# Nanobody substitutions against a VOC domain-containing protein

The target is a VOC domain-containing protein.

Target sequence: MNIIVTSIFVQDQDKALDFYTNTLGFVKKHDVPSGAYRWITVVSPEAQEGTELLLEPNEHPAAKEYQKKLFADGIPVTMFGVPDIQEEYQRLINQGVRFTMKPTKTGDITIAVFDDTCGNLIQIIEQQ

Starting nanobody, numbered sequentially rather than by an antibody scheme: EVQLVESGGGLVQPGGSLTLSCAASGFDLKHFKMAWYRQAPGKKRELVAGITSLGITKYMDSVKGRFTISRDNAKNSVYLQMNSLRAEDTAVYYCATSALLLASGSFDESGMNLWGQGTLVTVSS

This is the structural model for those sequences.
């Protein structure tokens, strides 16, 4: 059993695609019509044959409530790894990304949290 | 330096009370869950109490009604009020936190990545 696709809910698929590609630096892999919405996935530039992140519409009422409550409580929905969190932080704030937690070292682990403008808080963690 | 420092341990008689403090430095505690663990000589370290960033608490059964965990984000600190102390409460008490913010309701020891040095509590007549 392999993890091939995982998803996050987004409020607007066009806005999310722009943010996740042009701001975060992911690569669009699929963008095809699916009823009233699109099947949109992105991948890490370094692992384009790896697990895909689906930018899923938050149409279902449970999804809207899930996003609203986690965001209001300051709870990140998912986590991404970065090789240099200080460099990534500086790059993203220069593009206007709002951080709710700037890079913070806890033990040997450095983390940060930002607003993806799509209804989510995202945790990043420094890996290497 | 990022660290957790426990204080308030000591010698107390059975039935007595003690307040432990855990001070965080180098980071803002308000986003983090916190827990107290204890380890008696020759025993495994065990969860005593936990508190989420939202103030939701969890206690081990043997301390329910006797111990109270609380947080003061303005002082960047967490406390353990221990009442009706018993000989079996004798242990080194540790505070801990996790950088894994997604698992807000879990206090599993393996998920804790920052630990204090511990403070000794001795309950003896």
């Amino acid at each position: 059993m392999n993890i091939i696709v995982t998803s996050i809910f987004v409020q607007d698929q066009d806005k999310a695609l722009d943010f996740y590609t042009n701001t975060l630096g992911f690569v669009k892999k699929h963008d095809v019509p699916s009823g009233a919405y699109r099947w949109i996935t992105v991948v890490s530039p370094e692992a384009q044959e790896g697990t895909e992140l689906l930018l899923e519409p938050n149409e279902h009422p449970a999804a809207k409530e899930y996003q609203k409550k986690l965001f209001a409580d300051g709870i990140p929905v998912t986590m991404f790894g970065v090789p240099d969190i200080q460099e990534e932080y500086q790059r993203l704030i220069n593009q206007g990304v709002r951080f709710t937690m700037k890079p913070t070292k806890t033990g040997d682990i450095t983390i940060a949290v930002f607003d993806d403008t799509c209804g989510n808080l995202i945790q990043i963690i420094e890996q290497q | 330096e990022v660290q957790l420092v426990e204080s308030g341990g000591g010698l107390v008689q059975p039935g007595g009370s003690l307040t432990l403090s855990c001070a965080a430095s180098g980071f803002d505690l308000k986003h983090f869950k916190m827990a107290w663990y204890r380890q008696a000589p020759g025993k495994k370290r065990e969860l005593v109490a936990g508190i989420t960033s939202l103030g939701i608490t969890k206690y081990m059964d043997s301390v329910k009604g006797r111990f109270t965990i609380s947080r003061d984000n303005a002082k960047n600190s967490v406390y353990l009020q221990m009442n009706s102390l018993r000989a079996e409460d004798t242990a080194v008490y540790y505070c801990a936190t996790s950088a894994l913010l997604l698992a807000s309701g879990s206090f599993d020891e393996s998920g804790m990545n920052l630990w204090g040095q511990g403070t000794l509590v001795t309950v003896s007549s």

All structures and outcomes here are computed predictions of the binding interface, not measurements.

## F27R

Problem: In the nanobody's CDR1, Phe27 rests against target Thr104 and Thr106. What happens with F27R?

Solution: Predicted affinity decreases sharply, and the starting design remains the incumbent, the best so far. The variant has no reliably modelled binding position, but a flexible, charged chain is plausibly a poor replacement for a ring lying against two threonines.

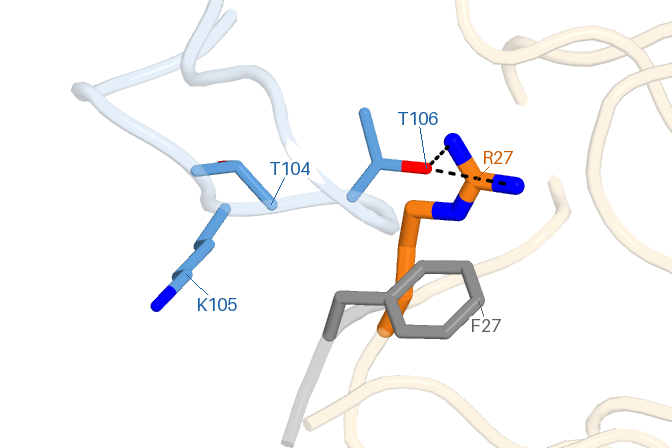
F27R near target Thr104, Lys105 and Thr106, with the old side chain in gray, the new one in orange and target residues in blue. Only one of the repeated predictions is pictured each time, with dashes for its possible hydrogen bonds; the text counts only contacts that most of the models share.

## N113R

Problem: Asn113 in CDR3 hydrogen-bonds to the backbone of target Thr106 and touches Ile109. How does N113R fare?

Solution: There is a large decrease in predicted affinity, so asparagine stays. The complex is too uncertain to show new contacts. Arginine can also donate hydrogen bonds, but it may be too long to make this one.

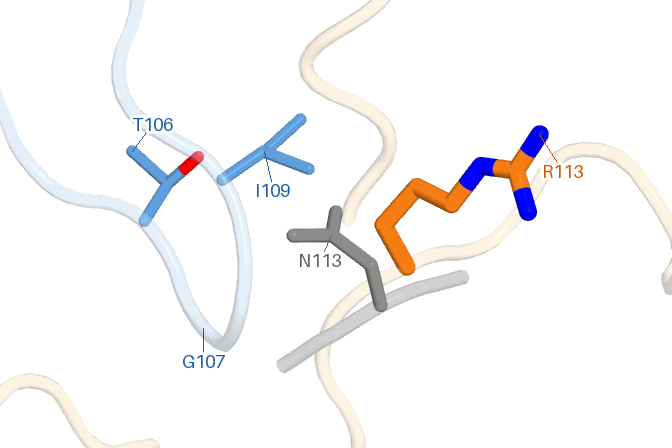
N113R beside target Thr106, Gly107 and Ile109.

## F27S/L102W

Problem: Binder Phe27 contacts the two target threonines, while Leu102 in CDR3 lies against target Pro76, Val77, Thr78, Met79 and Gln123. What does F27S/L102W do?

Solution: Predicted affinity decreases, and neither substitution is kept. No trustworthy arrangement of the complex emerges. Serine may give up useful packing and tryptophan may crowd the leucine's site, but their effects cannot be separated.

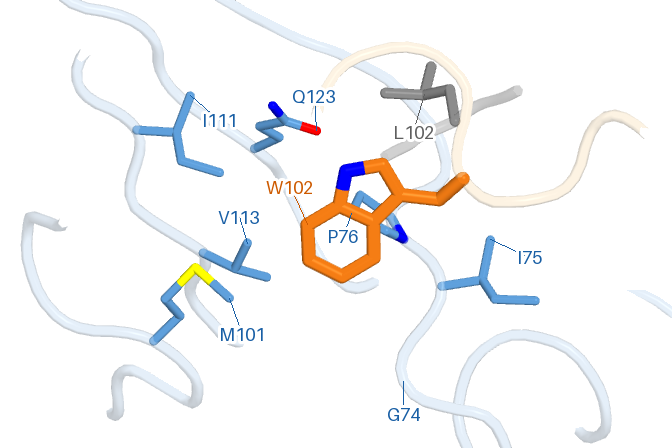
L102W among target residues including Ile75, Pro76, Ile111 and Gln123.

## L100I/A103P

Problem: In CDR3, Leu100 only grazes target Met79 and Gln123, and Ala103 makes no lasting contact. What follows from L100I/A103P?

Solution: Predicted affinity increases, making this variant the incumbent. Ile100 settles against target Met79, and Pro103 meets Leu70, in a target helix, and Ile75, in the following loop. Three contacts are lost elsewhere: binder Phe27 with target Thr106, binder Ala99 with target Ile111, and binder Leu102 with target Gln123.

The new hydrophobic packing seems to outweigh these losses, and proline may also stiffen CDR3. The gain belongs to the pair, since neither substitution is tested alone.

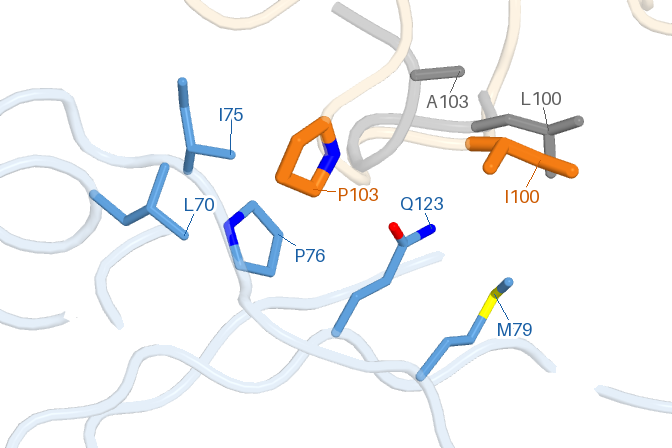
L100I/A103P with target Leu70, Ile75, Pro76, Met79 and Gln123.

## L54Y/L101F

Problem: Leu54 in CDR2 touches target Asp73. Leu101 in CDR3 sits among target Pro76, Met101, Ile111 and Gln123, and its backbone hydrogen-bonds to that glutamine. How does L54Y/L101F compare?

Solution: Modelled affinity decreases greatly, and the incumbent stands. The variant cannot be placed on the target with confidence. Phenylalanine may fit poorly in the enclosed site of Leu101, although tyrosine could also contribute.

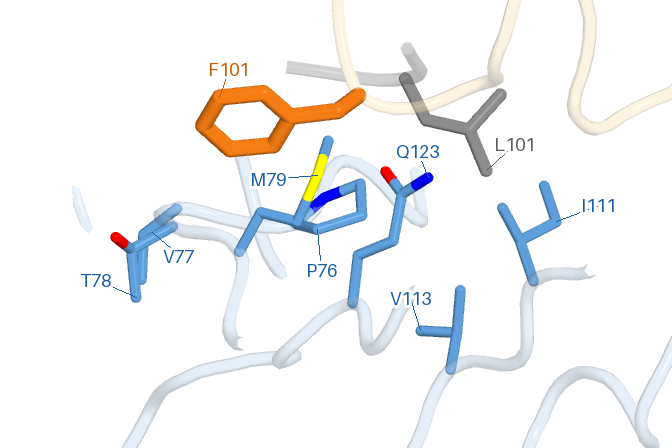
L101F among target residues including Pro76, Met79, Ile111 and Gln123.

## L54V

Problem: L54V shortens the binder leucine that leans on target Asp73, at the end of the helix. What is the effect?

Solution: An increase in predicted affinity carries Val54 into the incumbent. Valine still touches Asp73, so the contacts do not explain the gain. A compact side chain may simply sit more comfortably there.

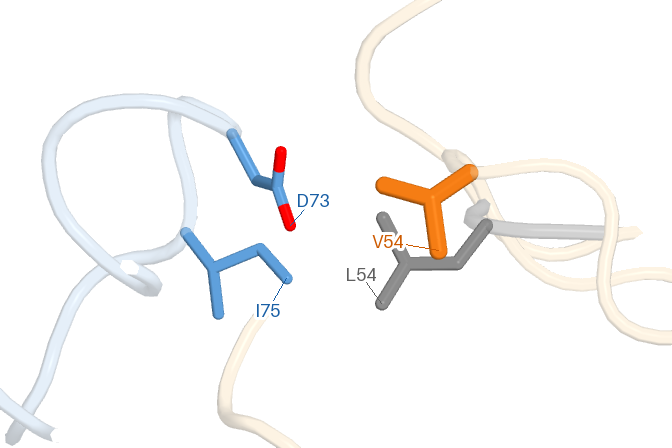
L54V next to target Asp73 and Ile75.

## G111L

Problem: Gly111 in CDR3 has no persistent contact with the target. Does G111L change anything?

Solution: Predicted affinity is about the same, and glycine is retained. Leucine does not engage the target either. Binder Asn113 gains a hydrogen bond to target Thr106, with no evident net benefit.

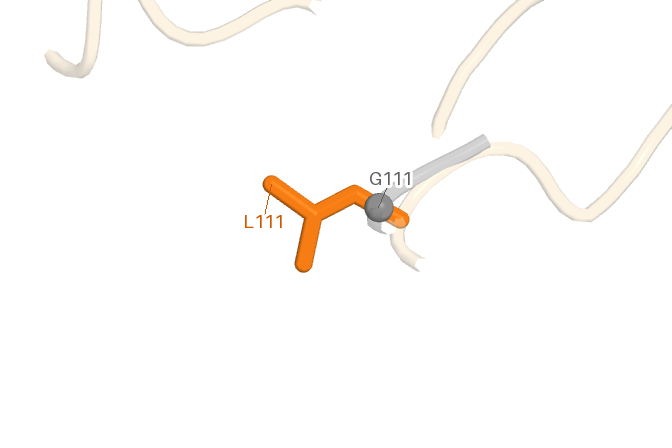
G111L, with no target residue close enough to draw.

## L101T

Problem: Binder Leu101 nestles among target Pro76, Met101, Ile111 and Gln123. What comes of L101T?

Solution: The variant shows a steep decrease in predicted affinity and is set aside. Its binding geometry is uncertain. Threonine is shorter and more polar than leucine, so it probably leaves this largely hydrophobic site underfilled.

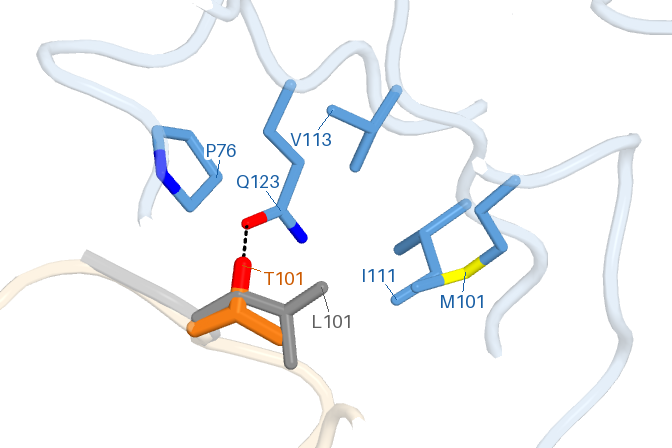
L101T with target Pro76, Met101, Ile111, Val113 and Gln123.

## N113M

Problem: Binder Asn113 still bonds to the backbone of target Thr106 and contacts Ile109. Where does N113M lead?

Solution: Computed affinity decreases markedly, leaving the incumbent in place. Methionine merely brushes Thr106 and Ile109, and the hydrogen bond is gone. Together with the arginine result, this suggests that the position needs both a polar group and the proper reach.

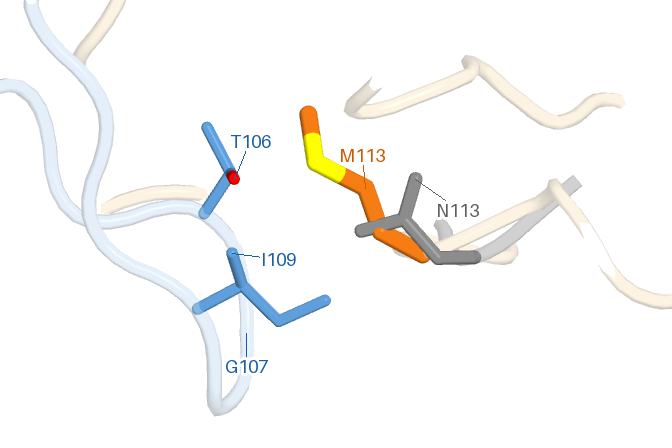
N113M beside target Thr106, Gly107 and Ile109.

## D108S

Problem: Asp108 in CDR3 makes no sustained contact with the target. What does D108S bring?

Solution: Predicted affinity increases, and Ser108 joins the incumbent. Serine makes no sustained contact either, so direct interactions offer no explanation. Removing a negative charge might alter longer-range electrostatics or the loop's preferred shape.

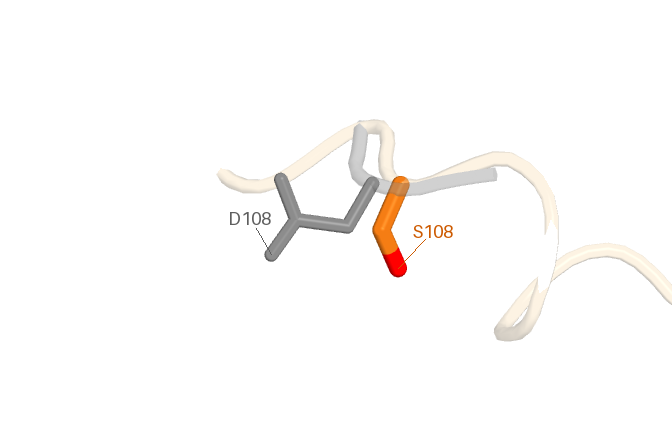
D108S, with no target residue near enough to show.

## F32I/L102I

Problem: Phe32 in CDR1 spans target Met101, Thr106 and Ile111, while binder Leu102 covers target Pro76, Thr78 and Met79. How does F32I/L102I perform?

Solution: The pair decreases predicted affinity substantially and is dropped. Ile32 holds none of the ring's contacts, whereas Ile102 keeps the leucine's partners. That points toward the missing aromatic ring, though a cost from the different branching at position 102 cannot be excluded.

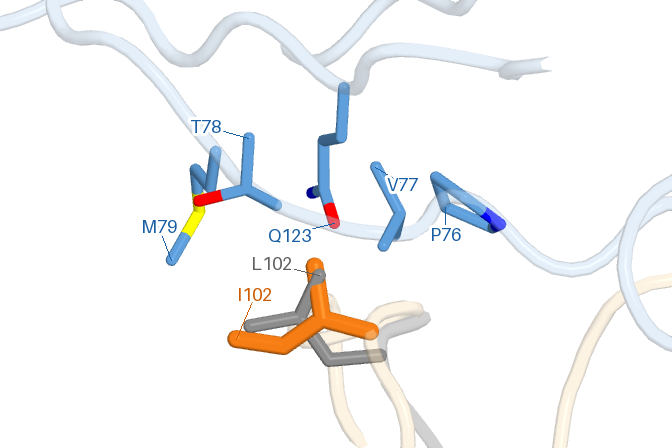
L102I against target Pro76, Val77, Thr78, Met79 and Gln123.

## G26A/P103L

Problem: Gly26 in CDR1 skims target Thr104, and binder Pro103 rests on target Leu70 and Ile75. What is the result of G26A/P103L?

Solution: Predicted affinity decreases by a wide margin, so both earlier residues stay. Neither Ala26 nor Leu103 keeps a steady hold on the target. Nearby, binder Leu102 gains contact with target Gln123 and binder Ser104 with target Ile75, while binder Leu101 loses target Met101.

These shifts suggest that CDR3 rearranges without its proline. Alanine may also disturb a CDR1 backbone shape that glycine allows.

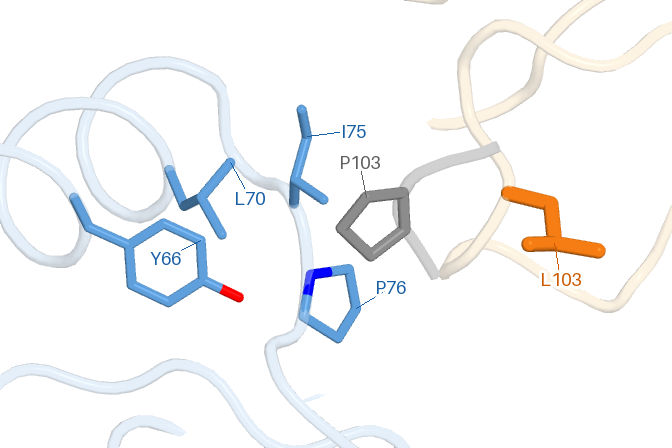
P103L near target Tyr66, Leu70, Ile75 and Pro76.

## S53R

Problem: Ser53 in CDR2 lightly touches target Ile75. How does the design respond to S53R?

Solution: Predicted affinity decreases, and serine is kept. Arginine lies against target Gly74 and Ile75 and hydrogen-bonds to the Gly74 backbone, so the contacts alone do not account for the loss. Restraining a long, charged side chain and stripping away its water may cost more than these interactions return.

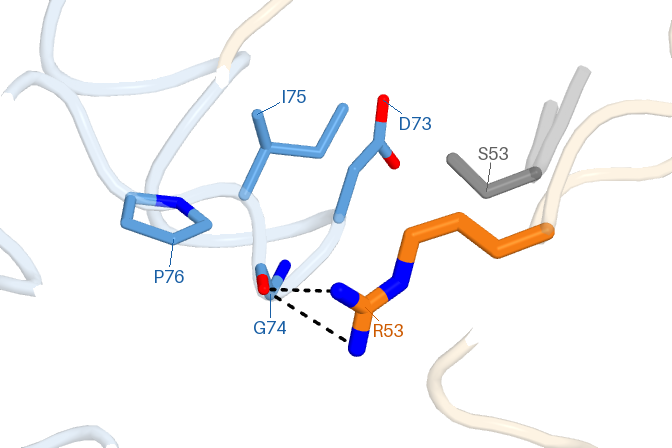
S53R alongside target Asp73, Gly74, Ile75 and Pro76.

## L102V

Problem: Binder Leu102 reaches across target Pro76, Thr78 and Met79. What happens with L102V?

Solution: The result is a decrease in modelled affinity, and the incumbent holds. Valine keeps Pro76 and Thr78 but loses Met79, probably because it is one carbon shorter.

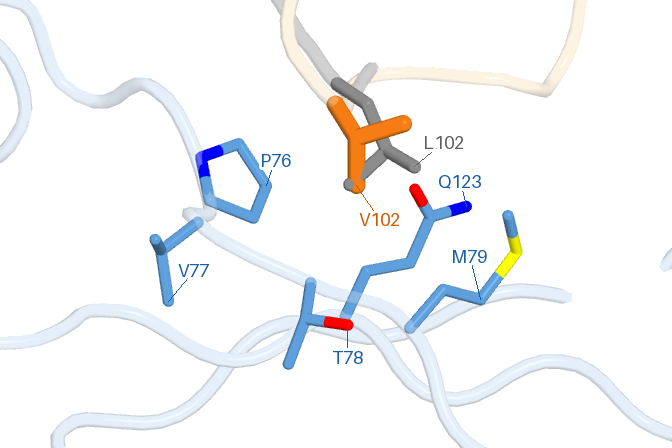
L102V with target Pro76, Val77, Thr78, Met79 and Gln123.

## I56S

Problem: Ile56 in CDR2 has no stable contact with the target. What effect does I56S have?

Solution: Predicted affinity is essentially unchanged, and the substitution is not carried forward. Serine also stays clear of the target, consistent with a position that contributes little to the interface.

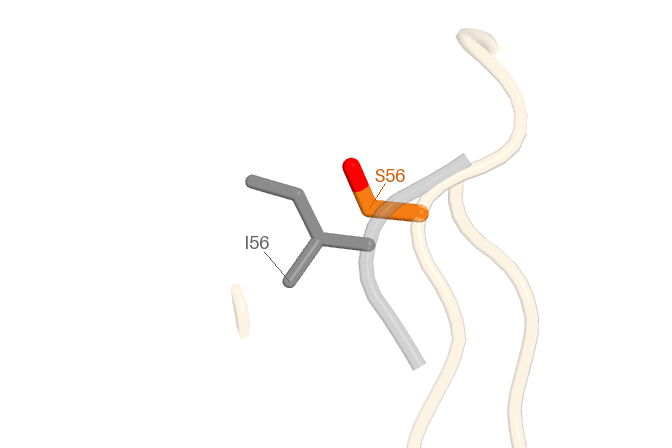
I56S, with no target residue within drawing range.

## The final design: L54V/L100I/A103P/D108S

The best design overall carries L54V/L100I/A103P/D108S. Its predicted affinity is far higher than that of the starting nanobody, and its interface is modelled with confidence.

Final sequence: EVQLVESGGGLVQPGGSLTLSCAASGFDLKHFKMAWYRQAPGKKRELVAGITSVGITKYMDSVKGRFTISRDNAKNSVYLQMNSLRAEDTAVYYCATSAILLPSGSFSESGMNLWGQGTLVTVSS

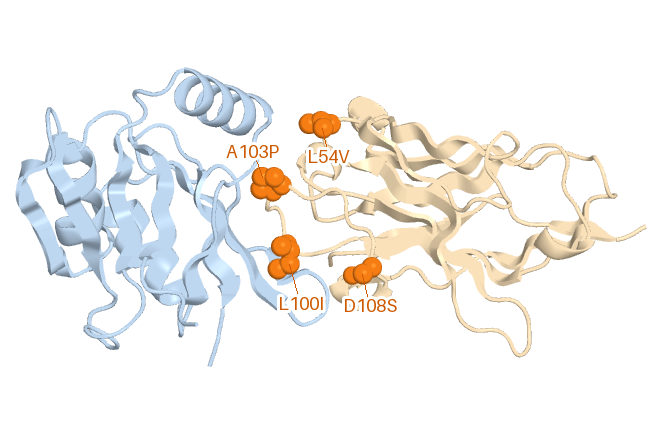
The whole final complex, with the target in pale blue, the binder in pale orange and the side chains that differ from the start as orange spheres.

## What this target wants from a binder

The predictions favor a hydrophobic CDR3 segment with closely fitted side chains. Binder Leu101 fills the site between target Pro76, Met101 and Ile111, and Leu102 is long enough to reach target Met79. Binder Ile100 and Pro103, favored as a pair, add packing against target Met79, Leu70 and Ile75. The backbones of binder Ala99 and Leu101 tie the segment to target Gln123 through hydrogen bonds.

Around this core, the models prefer the short amide of binder Asn113 for the target Thr106 backbone and a compact Val54 beside target Asp73. They also favor keeping the CDR1 rings: Phe32 for its apparent role in packing, and Phe27 on the evidence of the starting design, although it is not among the final contacts. Away from the contact surface, serine is preferred to aspartate at binder position 108, while the substitutions at 56 and 111 make little difference.

The predictions argue against arginine at binder positions 27, 53 and 113, methionine at 113, and shorter side chains at 101 or 102. Aromatic rings at 101 or 102 and replacement of Pro103 also look unfavorable, though those warnings rest on paired substitutions.